The target is a DUF1797 family protein, with this sequence: MKGSQLVAIIKRLEAMQEADSNETQTRRFEKNGDERGLVSYDPQTETFELEEMATHQTFKFDNIDLVAMEIFDLLDDGTDPEDETPSATE

The starting design is a 92-residue minibinder: SELFLYAVYRLYKMVQRKYEGGGSKSVFYKLPPKARKRILKVVKSALEELKKENPGIDLEDLSDETLDKLANKIMPKVKKIIKEALEEAANN

Computed backbone of the complex, before any changes:
């Protein structure tokens, strides 16, 4: 269920914000054992930074919803091994 | 930022796809953070208005048809935001 995945991502990001530390918090997001993204949160600037592993491009966000949606896209990019349309056999 | 975030995601992505016309790399990723936040605000406002006009509606279970209509409704505002952001980048 895709909505629950997005909520799970938000909860992980909230935990990074709520860490009782002045240090940068870092989390890895993986799909099928492959690292897809590295997210850092700086509590001093209240800014998330997402690094996309495939391109090594980085993006800064000052909004948790935007970074969560981008992580969700990064994990759900159409490389899922599941078949999207099984053939009818009648 | 919890319960209707999936609805926000669905509408935001539908707007993005309609603007770009398909599966190429998104102009949205290249926009400044301020412009992306403005677009997000337009998306959220459209969903809040829909909820206000239809109090019993479940925003987490909107039909594709409803999302398509909302995306078309807000597309002029989104296009204006993008145009202004690109013009500001060209002036810097």
């Amino acid at each position: 269920m895709k909505g629950s995945q997005l909520v799970a991502i938000i909860k992980r990001l909230e935990a990074m914000q709520e860490a009782d530390s002045n240090e940068t918090q870092t989390r890895r997001f993986e799909k099928n054992g492959d690292e897809r993204g590295l997210v850092s949160y700086d509590p001093q600037t209240e800014t998330f930074e997402l690094e996309e592993m495939a391109t090594h491009q980085t993006f800064k966000f000052d909004n948790i919803d935007l970074v969560a949606m981008e992580i969700f896209d990064l994990l759900d990019d159409g490389t899922d091994p599941e078949d999207e349309t099984p053939s009818a056999t009648e | 930022s919890e319960l209707f975030l999936y609805a926000v995601y669905r509408l935001y992505k539908m707007v993005q796809r309609k603007y770009e016309g398909g599966g190429s790399k998104s102009v949205f990723y290249k926009l400044p953070p301020k412009a992306r936040k403005r677009i997000l605000k337009v998306v959220k406002s459209a969903l809040e208005e829909l909820k206000k006009e239809n109090p019993g509606i479940d925003l987490e279970d909107l039909s594709d048809e409803t999302l398509d209509k909302l995306a078309n409704k807000i597309m002029p505002k989104v296009k204006k935001i993008i145009k202004e952001a690109l013009e500001e980048a060209a002036n810097n």

The target site combines a hydrophobic patch on its helices (L6, I10, L66, M69, F72), nearby acidic residues (D65, E70, D73), and a strand and loop running from Q57 to N63. Below, residues belong to the binder unless marked as the target's. All structures and outcomes are computed predictions, assessed at the interface, rather than measurements.

What happens with L5K, K13Y and Y29F together? In helix 1, L5 rests against target L6, I10 and D65, and K13 forms a salt bridge with target D73. Loop residue Y29 hydrogen-bonds to target E70.

Prediction: The modelled interaction gets much weaker, and the mutant cannot be placed reliably on the target. Burying a charge and removing a salt bridge are plausible causes, but the changes are not separated.

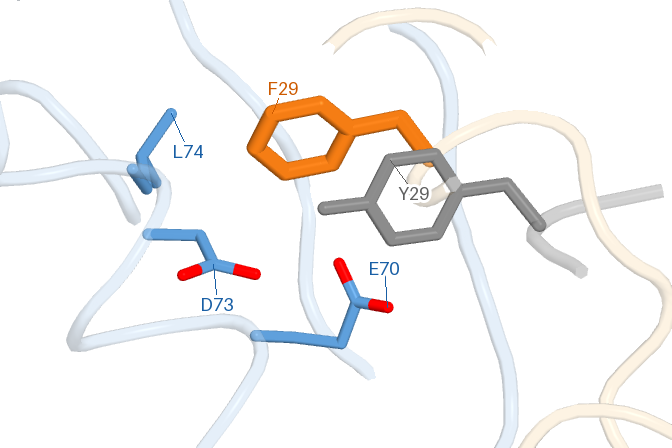
Y29F near target E70, D73 and L74, with the old side chain gray, the new one orange and target residues blue. Each close-up shows one of several predicted models, with close polar atoms joined by dashes; the text counts only contacts that most of the models share.

How does the design respond to V8A and K37T? V8 in helix 1 grazes target M69, while K37 in helix 2 touches target N63 and pairs with target D62.

Prediction: A predicted gain makes this the working design. A8 still grazes target M69, and T37 hydrogen-bonds to target D62. P33 now meets target D62, E2 target V7, and Y9 packs against target D73, though Y12 leaves target M69. The shorter threonine may let helix 2 settle closer.

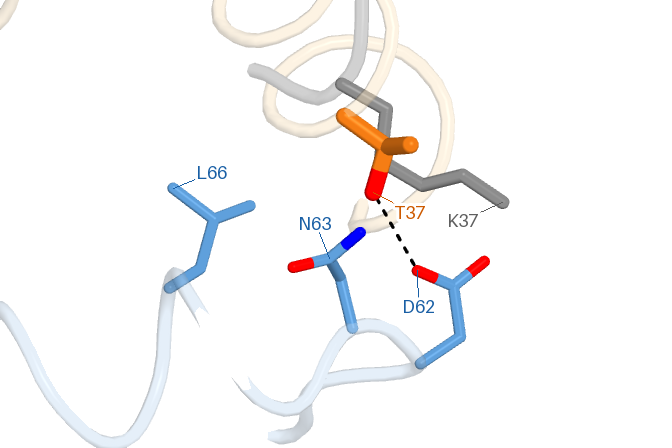
K37T beside target D62, N63 and L66.

Y12 in helix 1 lies against target L66. What does Y12M do?

Prediction: The modelled interaction is about unchanged, so Y12 stays. Methionine only brushes target L66 and M69, and K13 loses a salt bridge to target E70. The ring appears dispensable.

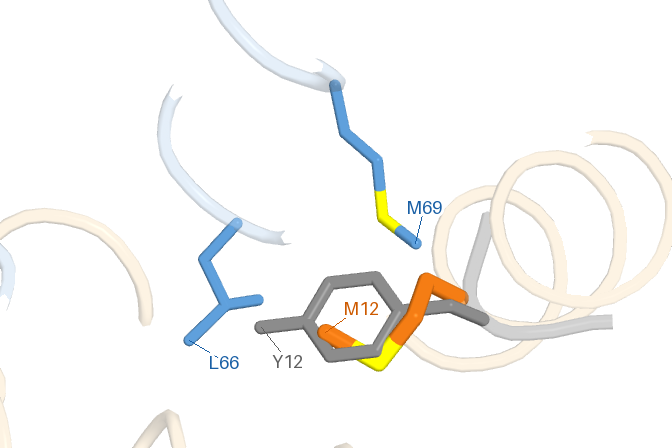
Y12M beside target L66 and M69.

Y6 in helix 1 contacts target K2, G3 and F72. What follows from Y6H?

Prediction: There is no clear predicted gain or loss, and the change is set aside. Histidine keeps those contacts and adds target L6, suggesting that another flat ring can do the same job.

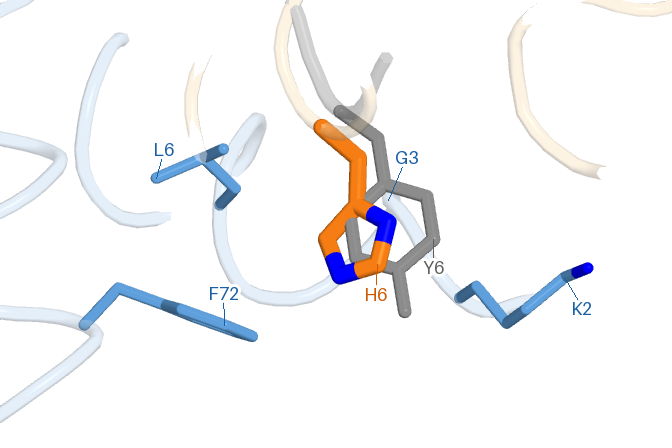
Y6H with target K2, G3, L6 and F72.

R36 in helix 2 hydrogen-bonds to the backbone of target K60. What does reversing its charge with R36D do?

Prediction: The modelled interaction holds steady, and the working design stands. Aspartate only skims target K60, F61 and L66, so the arginine's hydrogen bond probably brings little net benefit.

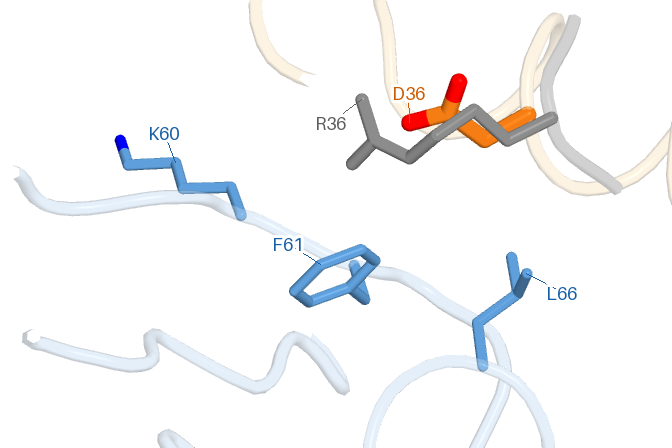
R36D near target K60, F61 and L66.

What about Y6R with L40K? Y6 touches target K2, G3 and F72, and L40 in helix 2 sits against target L66 and M69.

Prediction: The predicted loss is large, with no dependable bound arrangement. A lysine facing hydrophobic residues is likely costly, though losing the ring at position 6 may also matter.

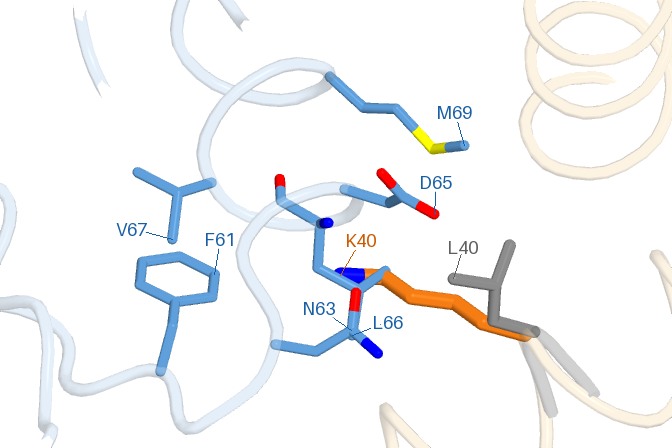
L40K, overlaid on the earlier design's pose, with target F61, N63, D65, L66, V67 and M69.

In helix 1, A8 grazes target M69 and M14 has no consistent target contact. How do A8V and M14R fare?

Prediction: The modelled interaction stays level, and neither change is kept. V8 also grazes target M69, which gains contact with Y12 and loses it with L40. Since restoring valine seems to cost little, K37T probably drove the earlier gain.

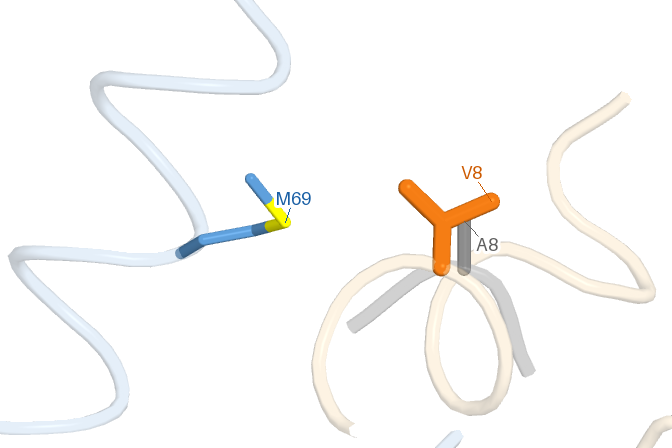
A8V beside target M69.

What comes of L5W, Y6K and P33E? L5 contacts target L6, I10 and D65, and Y6 contacts target K2, G3 and F72. P33 in helix 2 lies against target K60, F61 and D62.

Prediction: This mutant's modelled interaction is far weaker. W5 adds target A68 and M69, and E33 keeps proline's partners, but K6 makes no lasting contact. The missing ring is one suspect, alongside crowding by tryptophan and glutamate's charge near target D62.

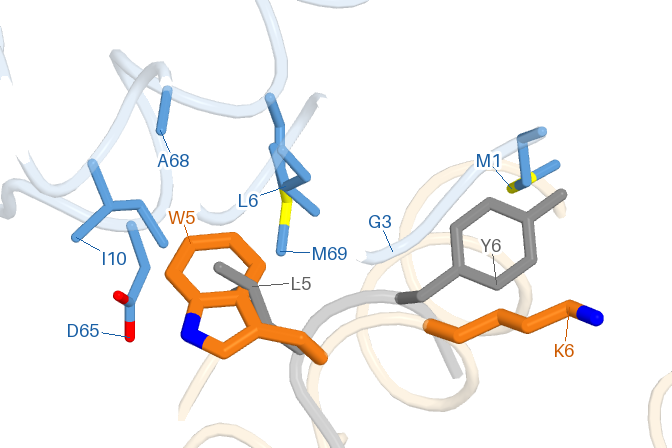
L5W and Y6K with target G3, L6, I10, D65, A68 and M69.

P33 lies along target K60, F61 and D62, while T37 hydrogen-bonds to target D62 and touches target N63. What do P33K and T37F do?

Prediction: They bring a large predicted loss. K33 lacks the contact with target F61, and F37 meets target N63 and L66 without the hydrogen bond. This stretch may suit compact side chains, although either change could be responsible.

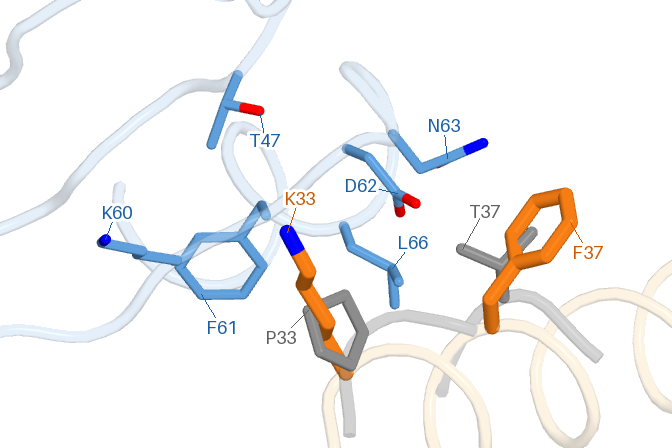
P33K and T37F near target K60, F61, D62, N63 and L66.

What if T37, with its hydrogen bond to target D62 and contact with target N63, changes alone through T37N?

Prediction: The modelled interaction is much the same, so threonine remains. Asparagine hydrogen-bonds to both target D62 and N63, which suggests that either small polar residue serves.

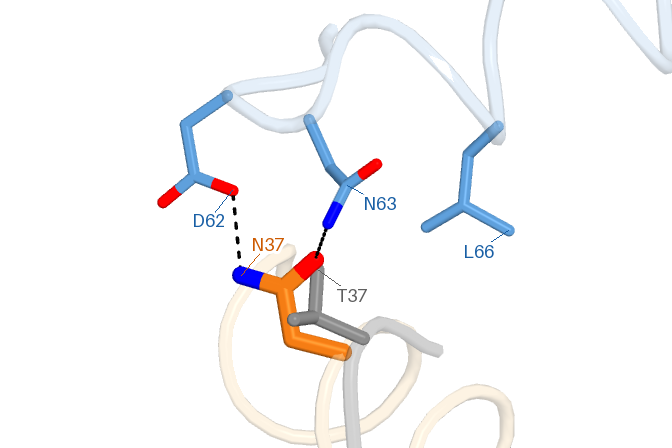
T37N beside target D62, N63 and L66.

How do E2A, L3N and Y6W in helix 1 affect the design? E2 touches target V7, L3 has no regular partner, and Y6 meets target K2, G3 and F72.

Prediction: The modelled interaction gets stronger, and all three changes join the working design. A2 rests on target G3, while W6 keeps tyrosine's contacts and adds target L6. Better packing may help, as may removing a glutamate that started near the like-charged target E14, but no change is isolated.

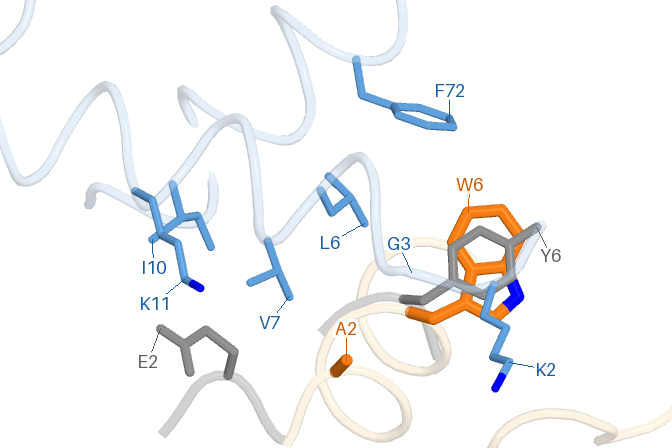
Y6W and E2A with target K2, G3, L6, V7 and F72.

K13 forms salt bridges with target E70 and D73, and P33 touches target K60 and F61. What is the effect of K13W with P33E?

Prediction: The result is a predicted loss. W13 leans on target E70 without either salt bridge, E33 adds target D62, and W6 and Y9 leave target L6. Lost charge pairing and repulsion between acids could both contribute, despite a new bridge from K25 to target D73.

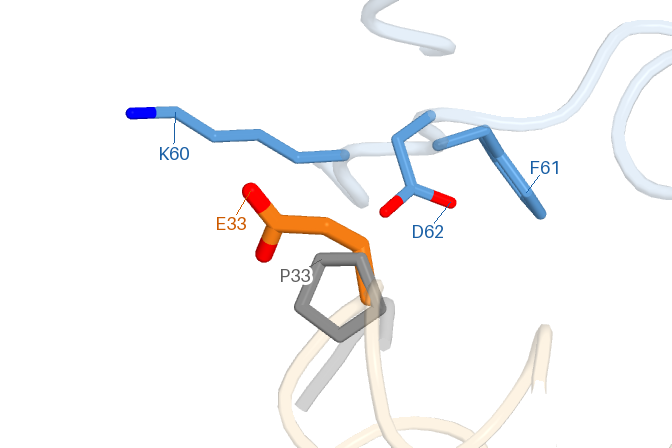
P33E beside target K60, F61 and D62.

What happens with L40F and E60Q? L40 contacts target L66 and M69, and loop residue E60 just reaches target K2.

Prediction: The modelled interaction hardly shifts, and neither change is adopted. F40 keeps leucine's partners and adds target D65, which loses its salt bridge with K44. Position 40 seems to tolerate a larger hydrophobic group.

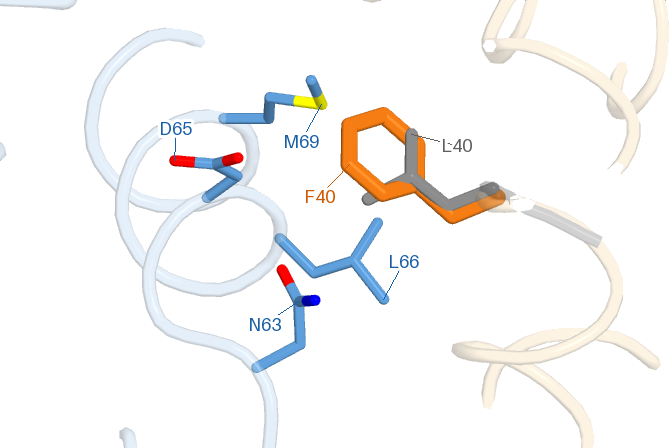
L40F with target N63, D65, L66 and M69.

R36 still hydrogen-bonds to the backbone of target K60. What does R36T do?

Prediction: This single change gives a predicted gain and is carried forward. T36 only brushes target F61 and L66, so the contacts do not explain the result. Aspartate made no difference in an earlier design, hinting that shortening alone is not enough.

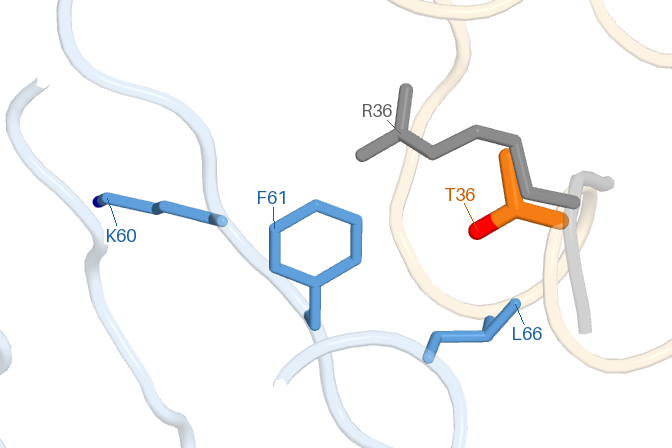
R36T near target K60, F61 and L66.

W6 contacts target K2, G3, L6 and F72, while loop residue S26 has no stable partner. How do W6Y and S26E fare?

Prediction: The modelled interaction strengthens, and this mutant becomes the working design. Y6 keeps all but target G3, and E26 makes no steady contact. K25 now touches target F59 and pairs with target E70, which Y29 leaves. A rearranged loop may explain the gain, but neither change can be credited alone.

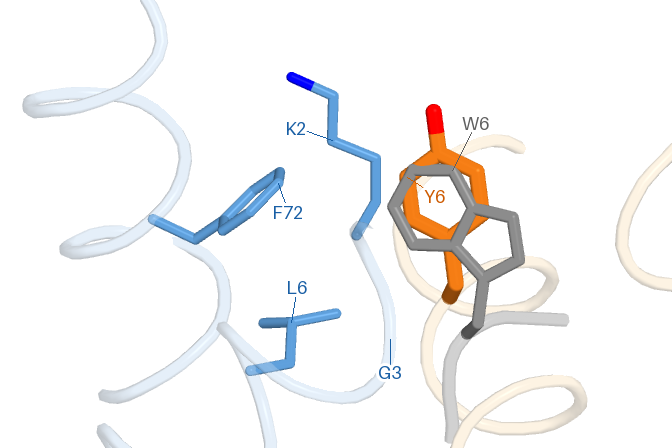
W6Y with target K2, G3, L6 and F72.

Neither S24 in the loop nor K77 in helix 3 touches the target consistently. What do S24G and K77E do?

Prediction: The modelled interaction gets weaker, and both changes are dropped. Neither new residue engages the target, yet K25 loses target F59 and E70. Glycine may loosen the loop, or the added negative charge may be unfavorable against this acidic site.

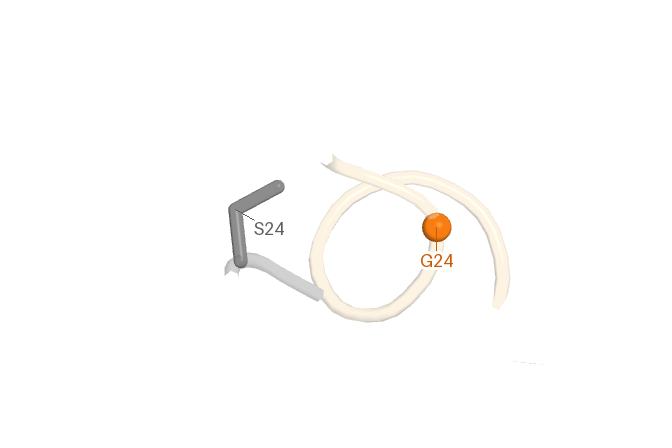
S24G, with the old binder overlaid on the new pose and no target residue close enough to draw.

The best design carries E2A, L3N, V8A, S26E, R36T and K37T, and its modelled interaction is far stronger than that of the start: SANFLYAAYRLYKMVQRKYEGGGSKEVFYKLPPKATTRILKVVKSALEELKKENPGIDLEDLSDETLDKLANKIMPKVKKIIKEALEEAANN

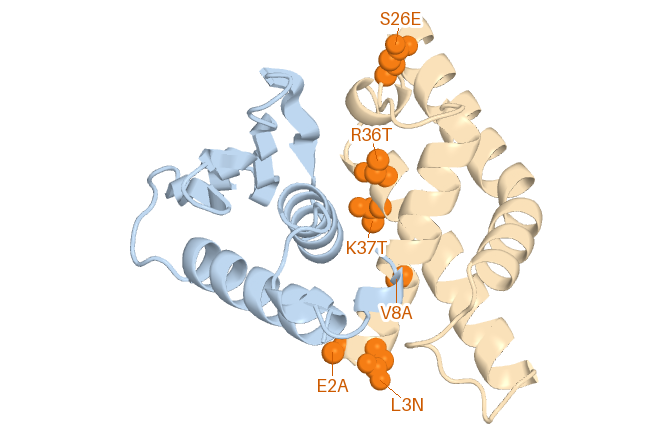
The final complex, with the target pale blue, the binder pale orange and side chains that differ from the start as orange spheres.

The predictions favor covering the target's hydrophobic patch with L5, Y6, Y9 and L40, with Y9 also hydrogen-bonding to target D73. Position 6 accepts a tyrosine, histidine or tryptophan ring, and position 40 accepts leucine or phenylalanine. Beside the target's strand and loop, they favor compact residues: proline at 33, threonine at 36, and threonine or asparagine at 37 to hydrogen-bond with target D62.

Around this core, the favored design pairs lysines with acids: K13 with target E70 and D73, K25 with target E52 and E70, and, apparently less critically, K44 with target D65. Y29 lies against target E52, Q57 and F59. The predictions argue against positive charges at 5, 6 or 40, charged residues at 33, aromatics at 13 or 37, and changes that unsettle the K25 loop, though each of these warnings rests on mutants with several changes.